The site on this target, a DUF427 domain-containing protein from Microbulbifer, poses a problem of mixed chemistry. Aromatic rings and prolines lie among carboxylates and lysines, many of them on loops, so a binder has to cover the nonpolar patches without burying an unpartnered charge.

Target sequence: MKGLNPKYNIKTIGGLNSMAHPAPGFKENPDHKVEISPLNGNLEIRAKGIKVATTAKALSVKESGLPEVFYIPLCDVNQQVLLESKTTSYCPFKGRANYWSIQANGKNITDAAWEYKDPYEECITLKEHVAFYSSKVDMTRG

Starting nanobody: EVQLVESGGGVVQPGGSLRLSCVASRITYRLLYMAWYRQTPGNQRDWLATILIKGKAFYADSVKGRFTVSRDNAKNTVYLQMNSLRPEDTALYYCRDDQHDYWGQGTLVTVSS

Predicted starting complex, target first:
Amino acid sequence: MKGLNPKYNIKTIGGLNSMAHPAPGFKENPDHKVEISPLNGNLEIRAKGIKVATTAKALSVKESGLPEVFYIPLCDVNQQVLLESKTTSYCPFKGRANYWSIQANGKNITDAAWEYKDPYEECITLKEHVAFYSSKVDMTRG
Amino acid sequence: EVQLVESGGGVVQPGGSLRLSCVASRITYRLLYMAWYRQTPGNQRDWLATILIKGKAFYADSVKGRFTVSRDNAKNTVYLQMNSLRPEDTALYYCRDDQHDYWGQGTLVTVSS
């Protein structure tokens, strides 16, 4: 068993996240599915010729009515090119999202990425991960 | 490719009300949830409210109790009723299809005496 961490399979977070709330969206849309699983292989993110992230531990999120989205552990992101954004959004299945812009090669890519810092119970494994808009960055799978 | 068009912005006095509309066209899928945002000069866009297809709504704390989002699914239109407006509510207001990252062009709301 290589690379598995039982803490992430059994206990999501000590103390505070044992109080994570069920997502309210599933009551209104009970057929809505959010499936989170490990992405096999490597993922590289580039923007304007700069490497933004490289990971072998991305998560694949398949959600009803949406394209597949990859979530990357924050620790695998080159945070020197990230700027915290004041933009927020809300997903009734995942929670509140905070946004990051990318500054690379003298260009700013506004709100290129998002993160759920305090996800709802059903999506708690997304905590400490960031996702990028495929229309704003270059993604390469290996 | 959804097209989103906001309207209903204008100039109002503090304490006044406005109703914004967002009409979606070129829709090939269900608009499961739609959202309103605003942007002041020099700042990023701030989330204000989200409405689900069956009408359940969620609000940012800054507007809760003053703003109400609603939708008419037959017209593919989302509304934002803004009451008790304050000068700090002056902004460009955008609607968004958050599922697909599509934005409208925005409608300007100015709150001044």

Numbering runs sequentially along each chain, without an antibody scheme. All structures and outcomes here come from computation, and none from experiment.

## Step 1: Lys56 to valine

We begin in CDR2 with valine in place of Lys56, which lies against target Glu28 and hydrogen-bonds to it through the binder's backbone. The mutation is likely an improvement and becomes the baseline. Val56 touches target Glu28 and Asn29, and the binder shifts: its Leu32 meets target Gly65 and Leu66, and its Tyr33 bonds to target Glu63, though Tyr33 and Gln44 give up other contacts. The gain may owe as much to this reseating as to valine itself.

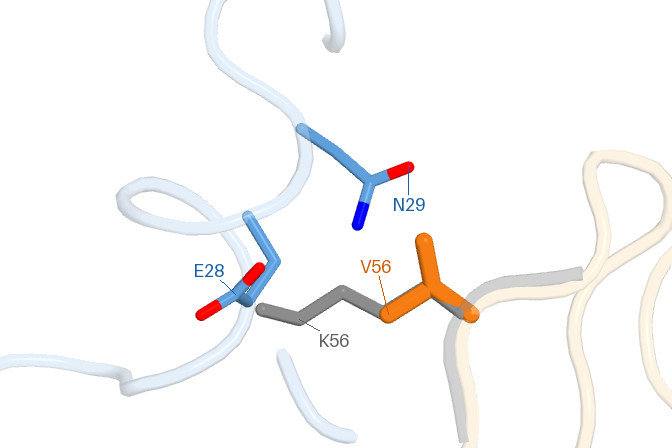
Valine (orange) replaces Lys56 (gray, old binder overlaid on the new pose) beside target Glu28 and Asn29 (blue). Dashes in these pictures mark polar contacts in a single prediction; the discussion ignores those that don't recur across predictions.

## Step 2: Arg96 to lysine

In CDR3, lysine goes in place of Arg96, which only grazes target Ser89, Tyr99 and Tyr133. The modelled variant performs far worse than the baseline. It has no reliable placement despite keeping the charge, suggesting that arginine's reach or flat guanidinium group matters.

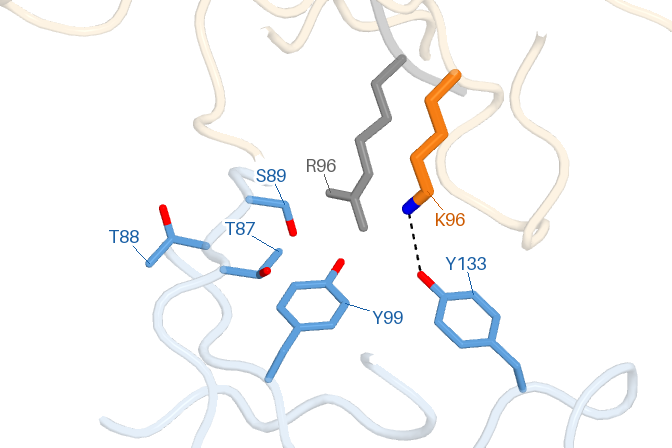
Lysine in place of Arg96, with target Ser89, Tyr99 and Tyr133.

## Step 3: Phe58 to glycine

Glycine in place of Phe58 removes a CDR2 ring that rests on target Gly25 and Pro92. This is predicted to reduce affinity. The resulting pose is uncertain, but losing nonpolar surface and loosening the backbone are both plausible costs.

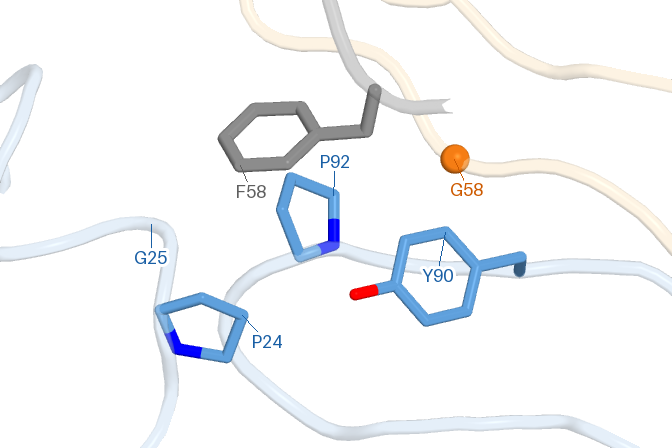
Glycine in place of Phe58, with target Pro24, Gly25, Tyr90 and Pro92.

## Step 4: Tyr33 to arginine

In CDR1, arginine goes in place of Tyr33, which hydrogen-bonds to target Glu63 and leans on Phe93. Predicted binding is roughly maintained, and the baseline keeps tyrosine. Arg33 touches target Cys91 but approaches the positive charge of target Lys94, so gains and losses may cancel.

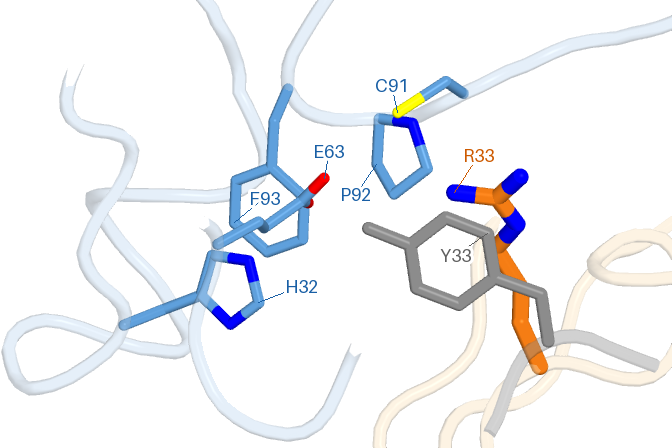
Arginine in place of Tyr33, with target Glu63, Cys91 and Phe93.

## Step 5: Thr50 to valine

Next comes valine in place of Thr50, a CDR2 residue just brushing target Tyr90. This binder is predicted to outbind the baseline by a wide margin, and it is carried forward. Val50 only lightly touches target Tyr90 and Pro92, while binder Gln44 regains target Lys86 and binder Tyr37 leaves target Ser89. These contacts hardly explain so large a gain. Possibly, trading a hydroxyl for a methyl makes the position cheaper to shield from water beside the rings.

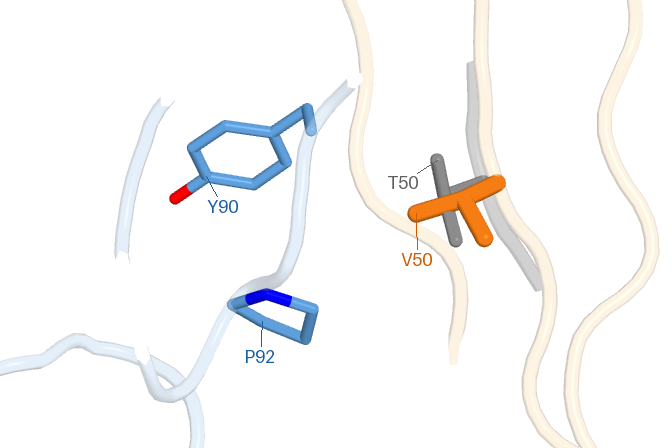
Valine in place of Thr50, with target Tyr90 and Pro92.

## Step 6: Tyr33 to phenylalanine

Phenylalanine in place of Tyr33 removes the hydroxyl bonded to target Glu63, from a side chain now touching target Glu63, Leu66 and Phe93. This is likely a wash and is not kept. Phe33 sits against target His32 and Phe93, so the hydrogen bond appears dispensable.

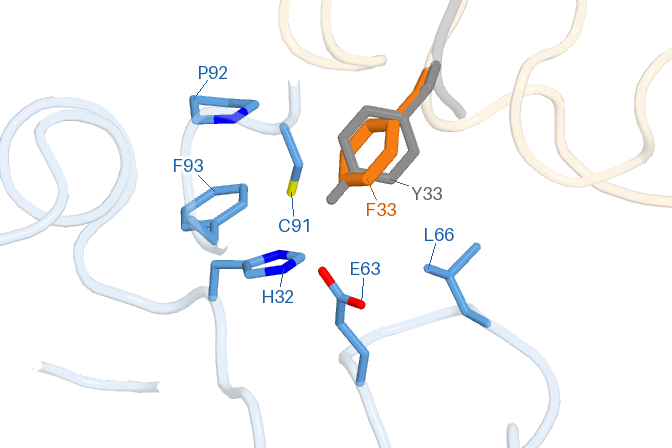
Phenylalanine in place of Tyr33, with target His32, Glu63 and Phe93.

## Step 7: Tyr33 to aspartate

Aspartate in place of Tyr33 puts a short acid where the ring meets target Glu63, Leu66 and Phe93. The variant is computed to perform on par with the baseline, which stays unchanged. Asp33 finds no consistent partner, and binder Leu32 loses target Leu66. The contacts do not explain this tolerance.

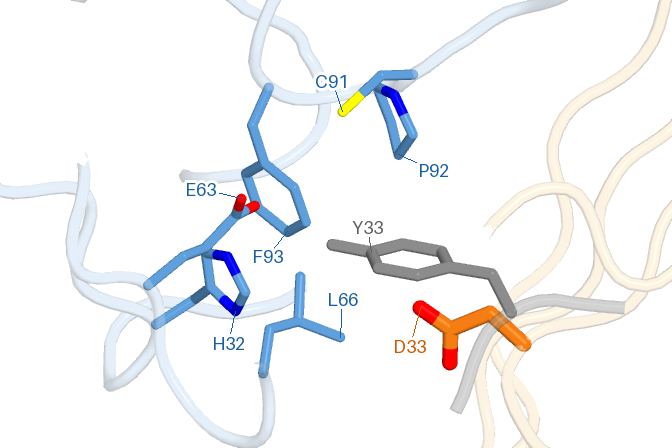
Aspartate in place of Tyr33, with target Glu63, Leu66 and Phe93.

## Step 8: Asp101 to serine

In CDR3, serine goes in place of Asp101, which lies against target Tyr133 and forms a salt bridge with target Lys136. The mutation is predicted to lower affinity. Ser101 keeps the tyrosine contact but loses the lysine, and the missing charge pair is a likely cost.

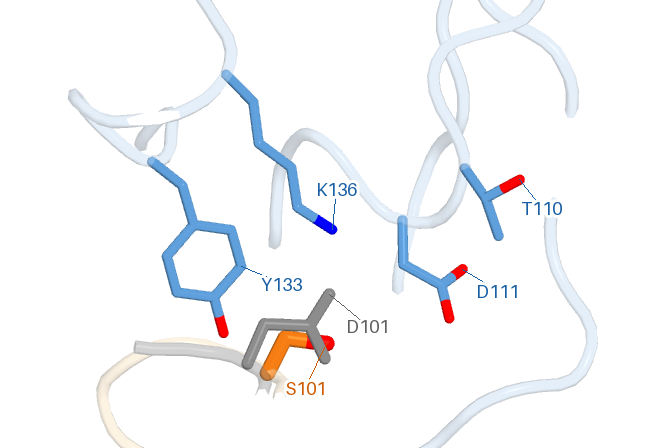
Serine in place of Asp101, with target Tyr133 and Lys136.

## Step 9: Val50 to glutamate

Glutamate in place of Val50 brings a charge to the light contact with target Tyr90 and Pro92. Binding is expected to fall sharply. No convincing pose emerges, which fits the idea that this spot prefers something compact and nonpolar.

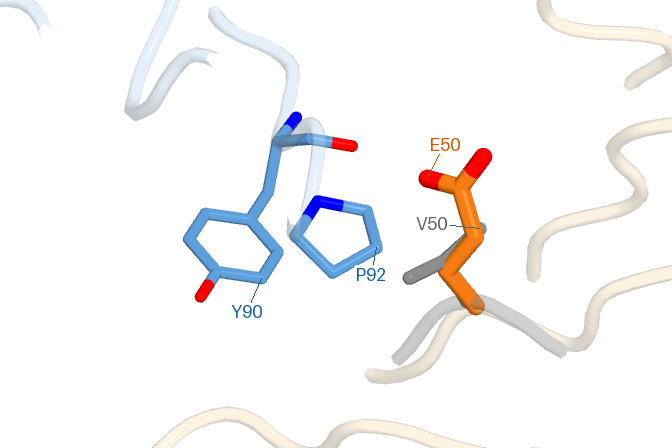
Glutamate in place of Val50, with target Tyr90 and Pro92.

## Step 10: Asp101 to arginine

Arginine in place of Asp101 reverses the charge facing target Tyr133 and Lys136. In the model, this binder badly underperforms the baseline. Its placement is unresolved, though both added length and repulsion from the lysine could contribute.

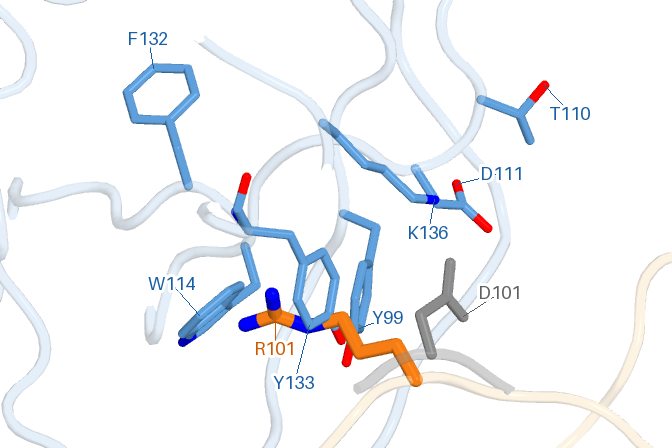
Arginine in place of Asp101, overlaid on the earlier pose, with target Asp111, Tyr133 and Lys136.

## Step 11: His100 to arginine

Next door, arginine goes in place of His100, which skims target Tyr133. This likely makes little difference, and histidine stays. Arg100 only brushes target Pro67 and Tyr133, suggesting a peripheral position.

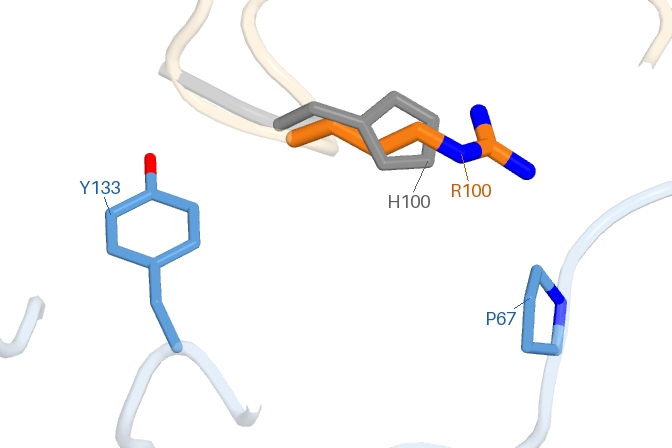
Arginine in place of His100, with target Pro67 and Tyr133.

## Step 12: Tyr33 to alanine

Alanine in place of Tyr33 leaves a methyl where tyrosine reaches target Glu63, Leu66 and Phe93. The computed variant fares far worse than the baseline. Ala33 makes no lasting contact, and although binder Gln99 gains target Pro67, binder Val56 and Phe58 lose target Glu28 and Pro24, respectively. The damage may therefore spread into CDR2.

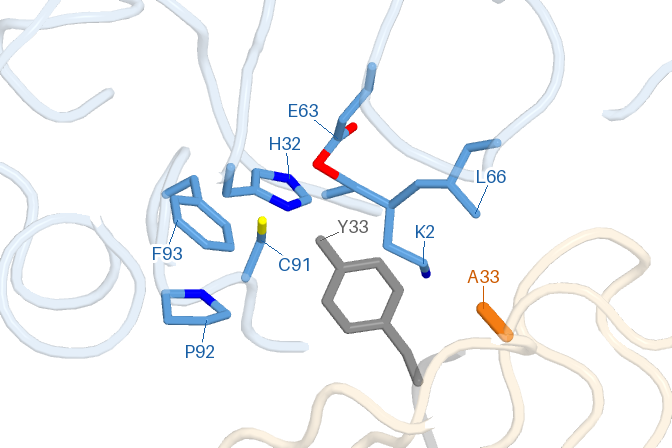
Alanine in place of Tyr33, with target Glu63, Leu66 and Phe93.

## Step 13: Tyr33 to lysine

Lysine in place of Tyr33 offers a flexible cation to the same target trio of Glu63, Leu66 and Phe93. It is predicted to reduce affinity greatly. Lys33 merely grazes the leucine and makes no salt bridge with the glutamate. Binder Val56 again loses target Glu28, and binder Gln99 loses target Leu66. Charge alone seems an unlikely cause, since arginine is tolerated on the earlier baseline.

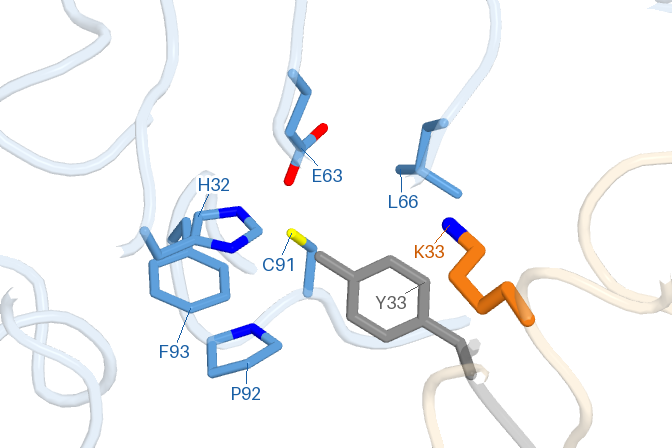
Lysine in place of Tyr33, with target Glu63, Leu66 and Phe93.

## Step 14: Phe58 to methionine

Methionine goes in place of Phe58, whose ring now contacts target Pro24, Gly25, Glu28, Tyr90 and Pro92. Modelled binding is much reduced. Met58 touches target Glu28, Pro92 and Phe93, while binder Tyr33 loses target Glu63's hydrogen bond and its contact with Phe93. A new salt bridge from binder Lys64 to target Glu28 evidently does not compensate. A flexible chain probably cannot reproduce the fit of a flat ring against prolines.

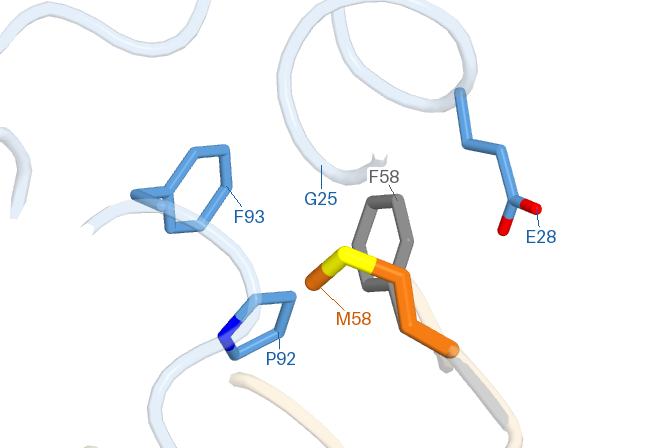
Methionine in place of Phe58, the old binder overlaid on the new pose, with target Glu28, Pro92 and Phe93.

## Step 15: Asp101 to tryptophan

Tryptophan in place of Asp101 swaps the acid beside target Tyr133 and Lys136 for a large neutral ring. This binder is predicted to fall far short of the baseline. It cannot be placed reliably; presumably it forfeits the salt bridge, as serine does, and adds crowding.

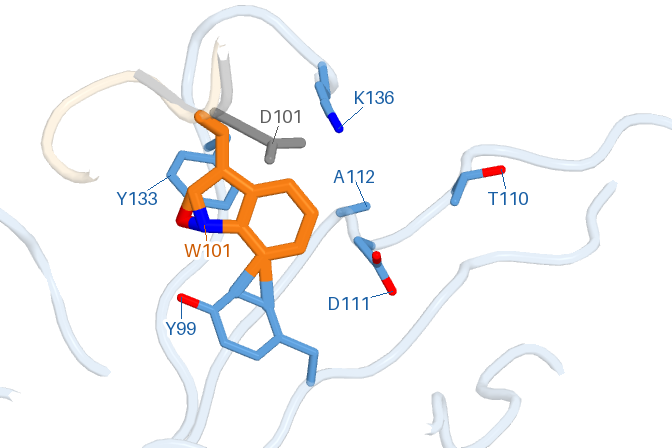
Tryptophan in place of Asp101, with target Asp111, Tyr133 and Lys136.

## Step 16: Arg96 to leucine

Leucine goes in place of Arg96, which in this baseline hydrogen-bonds to target Tyr99 and Tyr133. The mutation is likely a major setback. There is no trustworthy pose to inspect, but leucine's side chain cannot make those bonds. Together with the lysine result, this points to a need for the guanidinium.

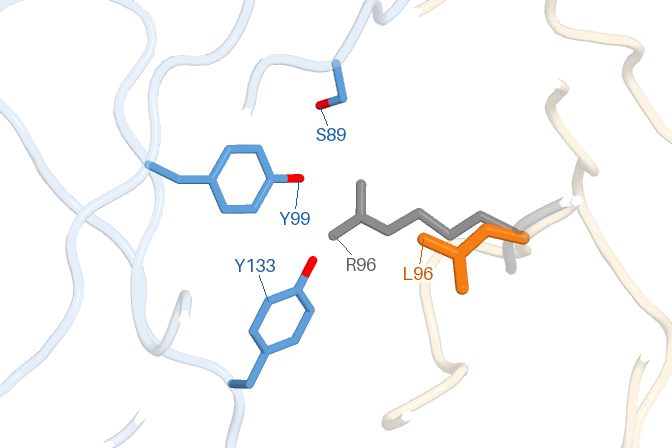
Leucine in place of Arg96, overlaid on the earlier pose, with target Ser89, Tyr99 and Tyr133.

## Step 17: Asp101 to glutamate

Glutamate in place of Asp101 adds one methylene to the acid contacting target Tyr133 and Lys136. The variant is computed to perform far worse than the baseline. Glu101 keeps both the tyrosine contact and the salt bridge, but binder Asp98 loses its backbone hydrogen bond to target Tyr133, and binder Tyr33 leaves target Leu66. Accommodating the longer acid may displace CDR3.

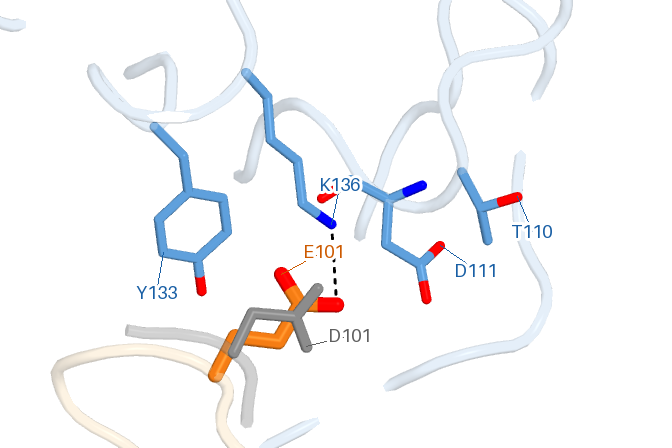
Glutamate in place of Asp101, with target Tyr133 and Lys136.

## Step 18: Asp98 to serine

Serine goes in place of Asp98, the CDR3 residue whose backbone bonds to target Tyr133. This is predicted to enhance affinity, and it is kept. Ser98 makes the same bond, so the contacts leave the gain unexplained. Shedding an unpaired charge near the interface is one possibility.

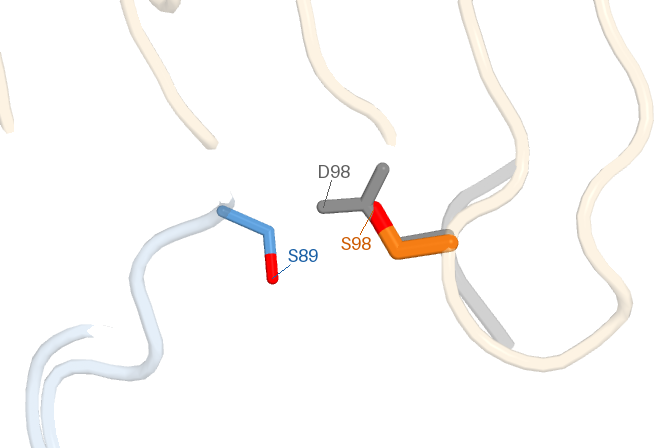
Serine in place of Asp98, with target Ser89.

## What the target asks of a binder

The best design carries valine in place of both Thr50 and Lys56, and serine in place of Asp98. It is predicted to bind far better than the start, with a confidently modelled interface.

Final sequence: EVQLVESGGGVVQPGGSLRLSCVASRITYRLLYMAWYRQTPGNQRDWLAVILIKGVAFYADSVKGRFTVSRDNAKNTVYLQMNSLRPEDTALYYCRDSQHDYWGQGTLVTVSS

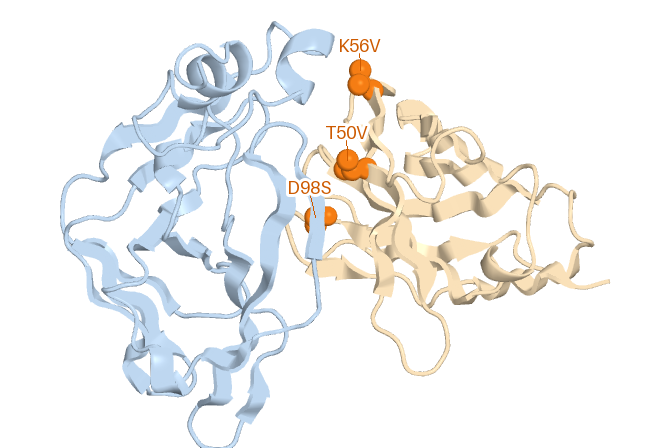
The final complex, with the target pale blue, the binder pale orange, and binder Val50, Val56 and Ser98 as orange spheres.

The predictions favor two anchoring regions. One is nonpolar: binder Phe58, flanked by the untested Trp47 and Leu52, covers target Pro24, Tyr90, Pro92 and Phe93. Here the binder does best with an aromatic ring at 58 and compact, nonpolar valines at 50 and 56. The other is polar and exacting: binder Arg96 bonds to target Tyr99 and Tyr133, and binder Asp101 pairs with target Lys136. Nearby, binder position 98 bonds through its backbone and prefers neutral serine to aspartate.

Binder position 100 accepts histidine or arginine. Position 33 accepts tyrosine, phenylalanine, arginine or aspartate; all end in planar groups, though the contacts do not establish that as the reason.

The predictions argue against alanine or lysine at 33, glutamate at 50, losing the ring at 58, and every replacement tried at 96 and 101. At those two positions, keeping the charge is not enough, and length and shape appear to matter too.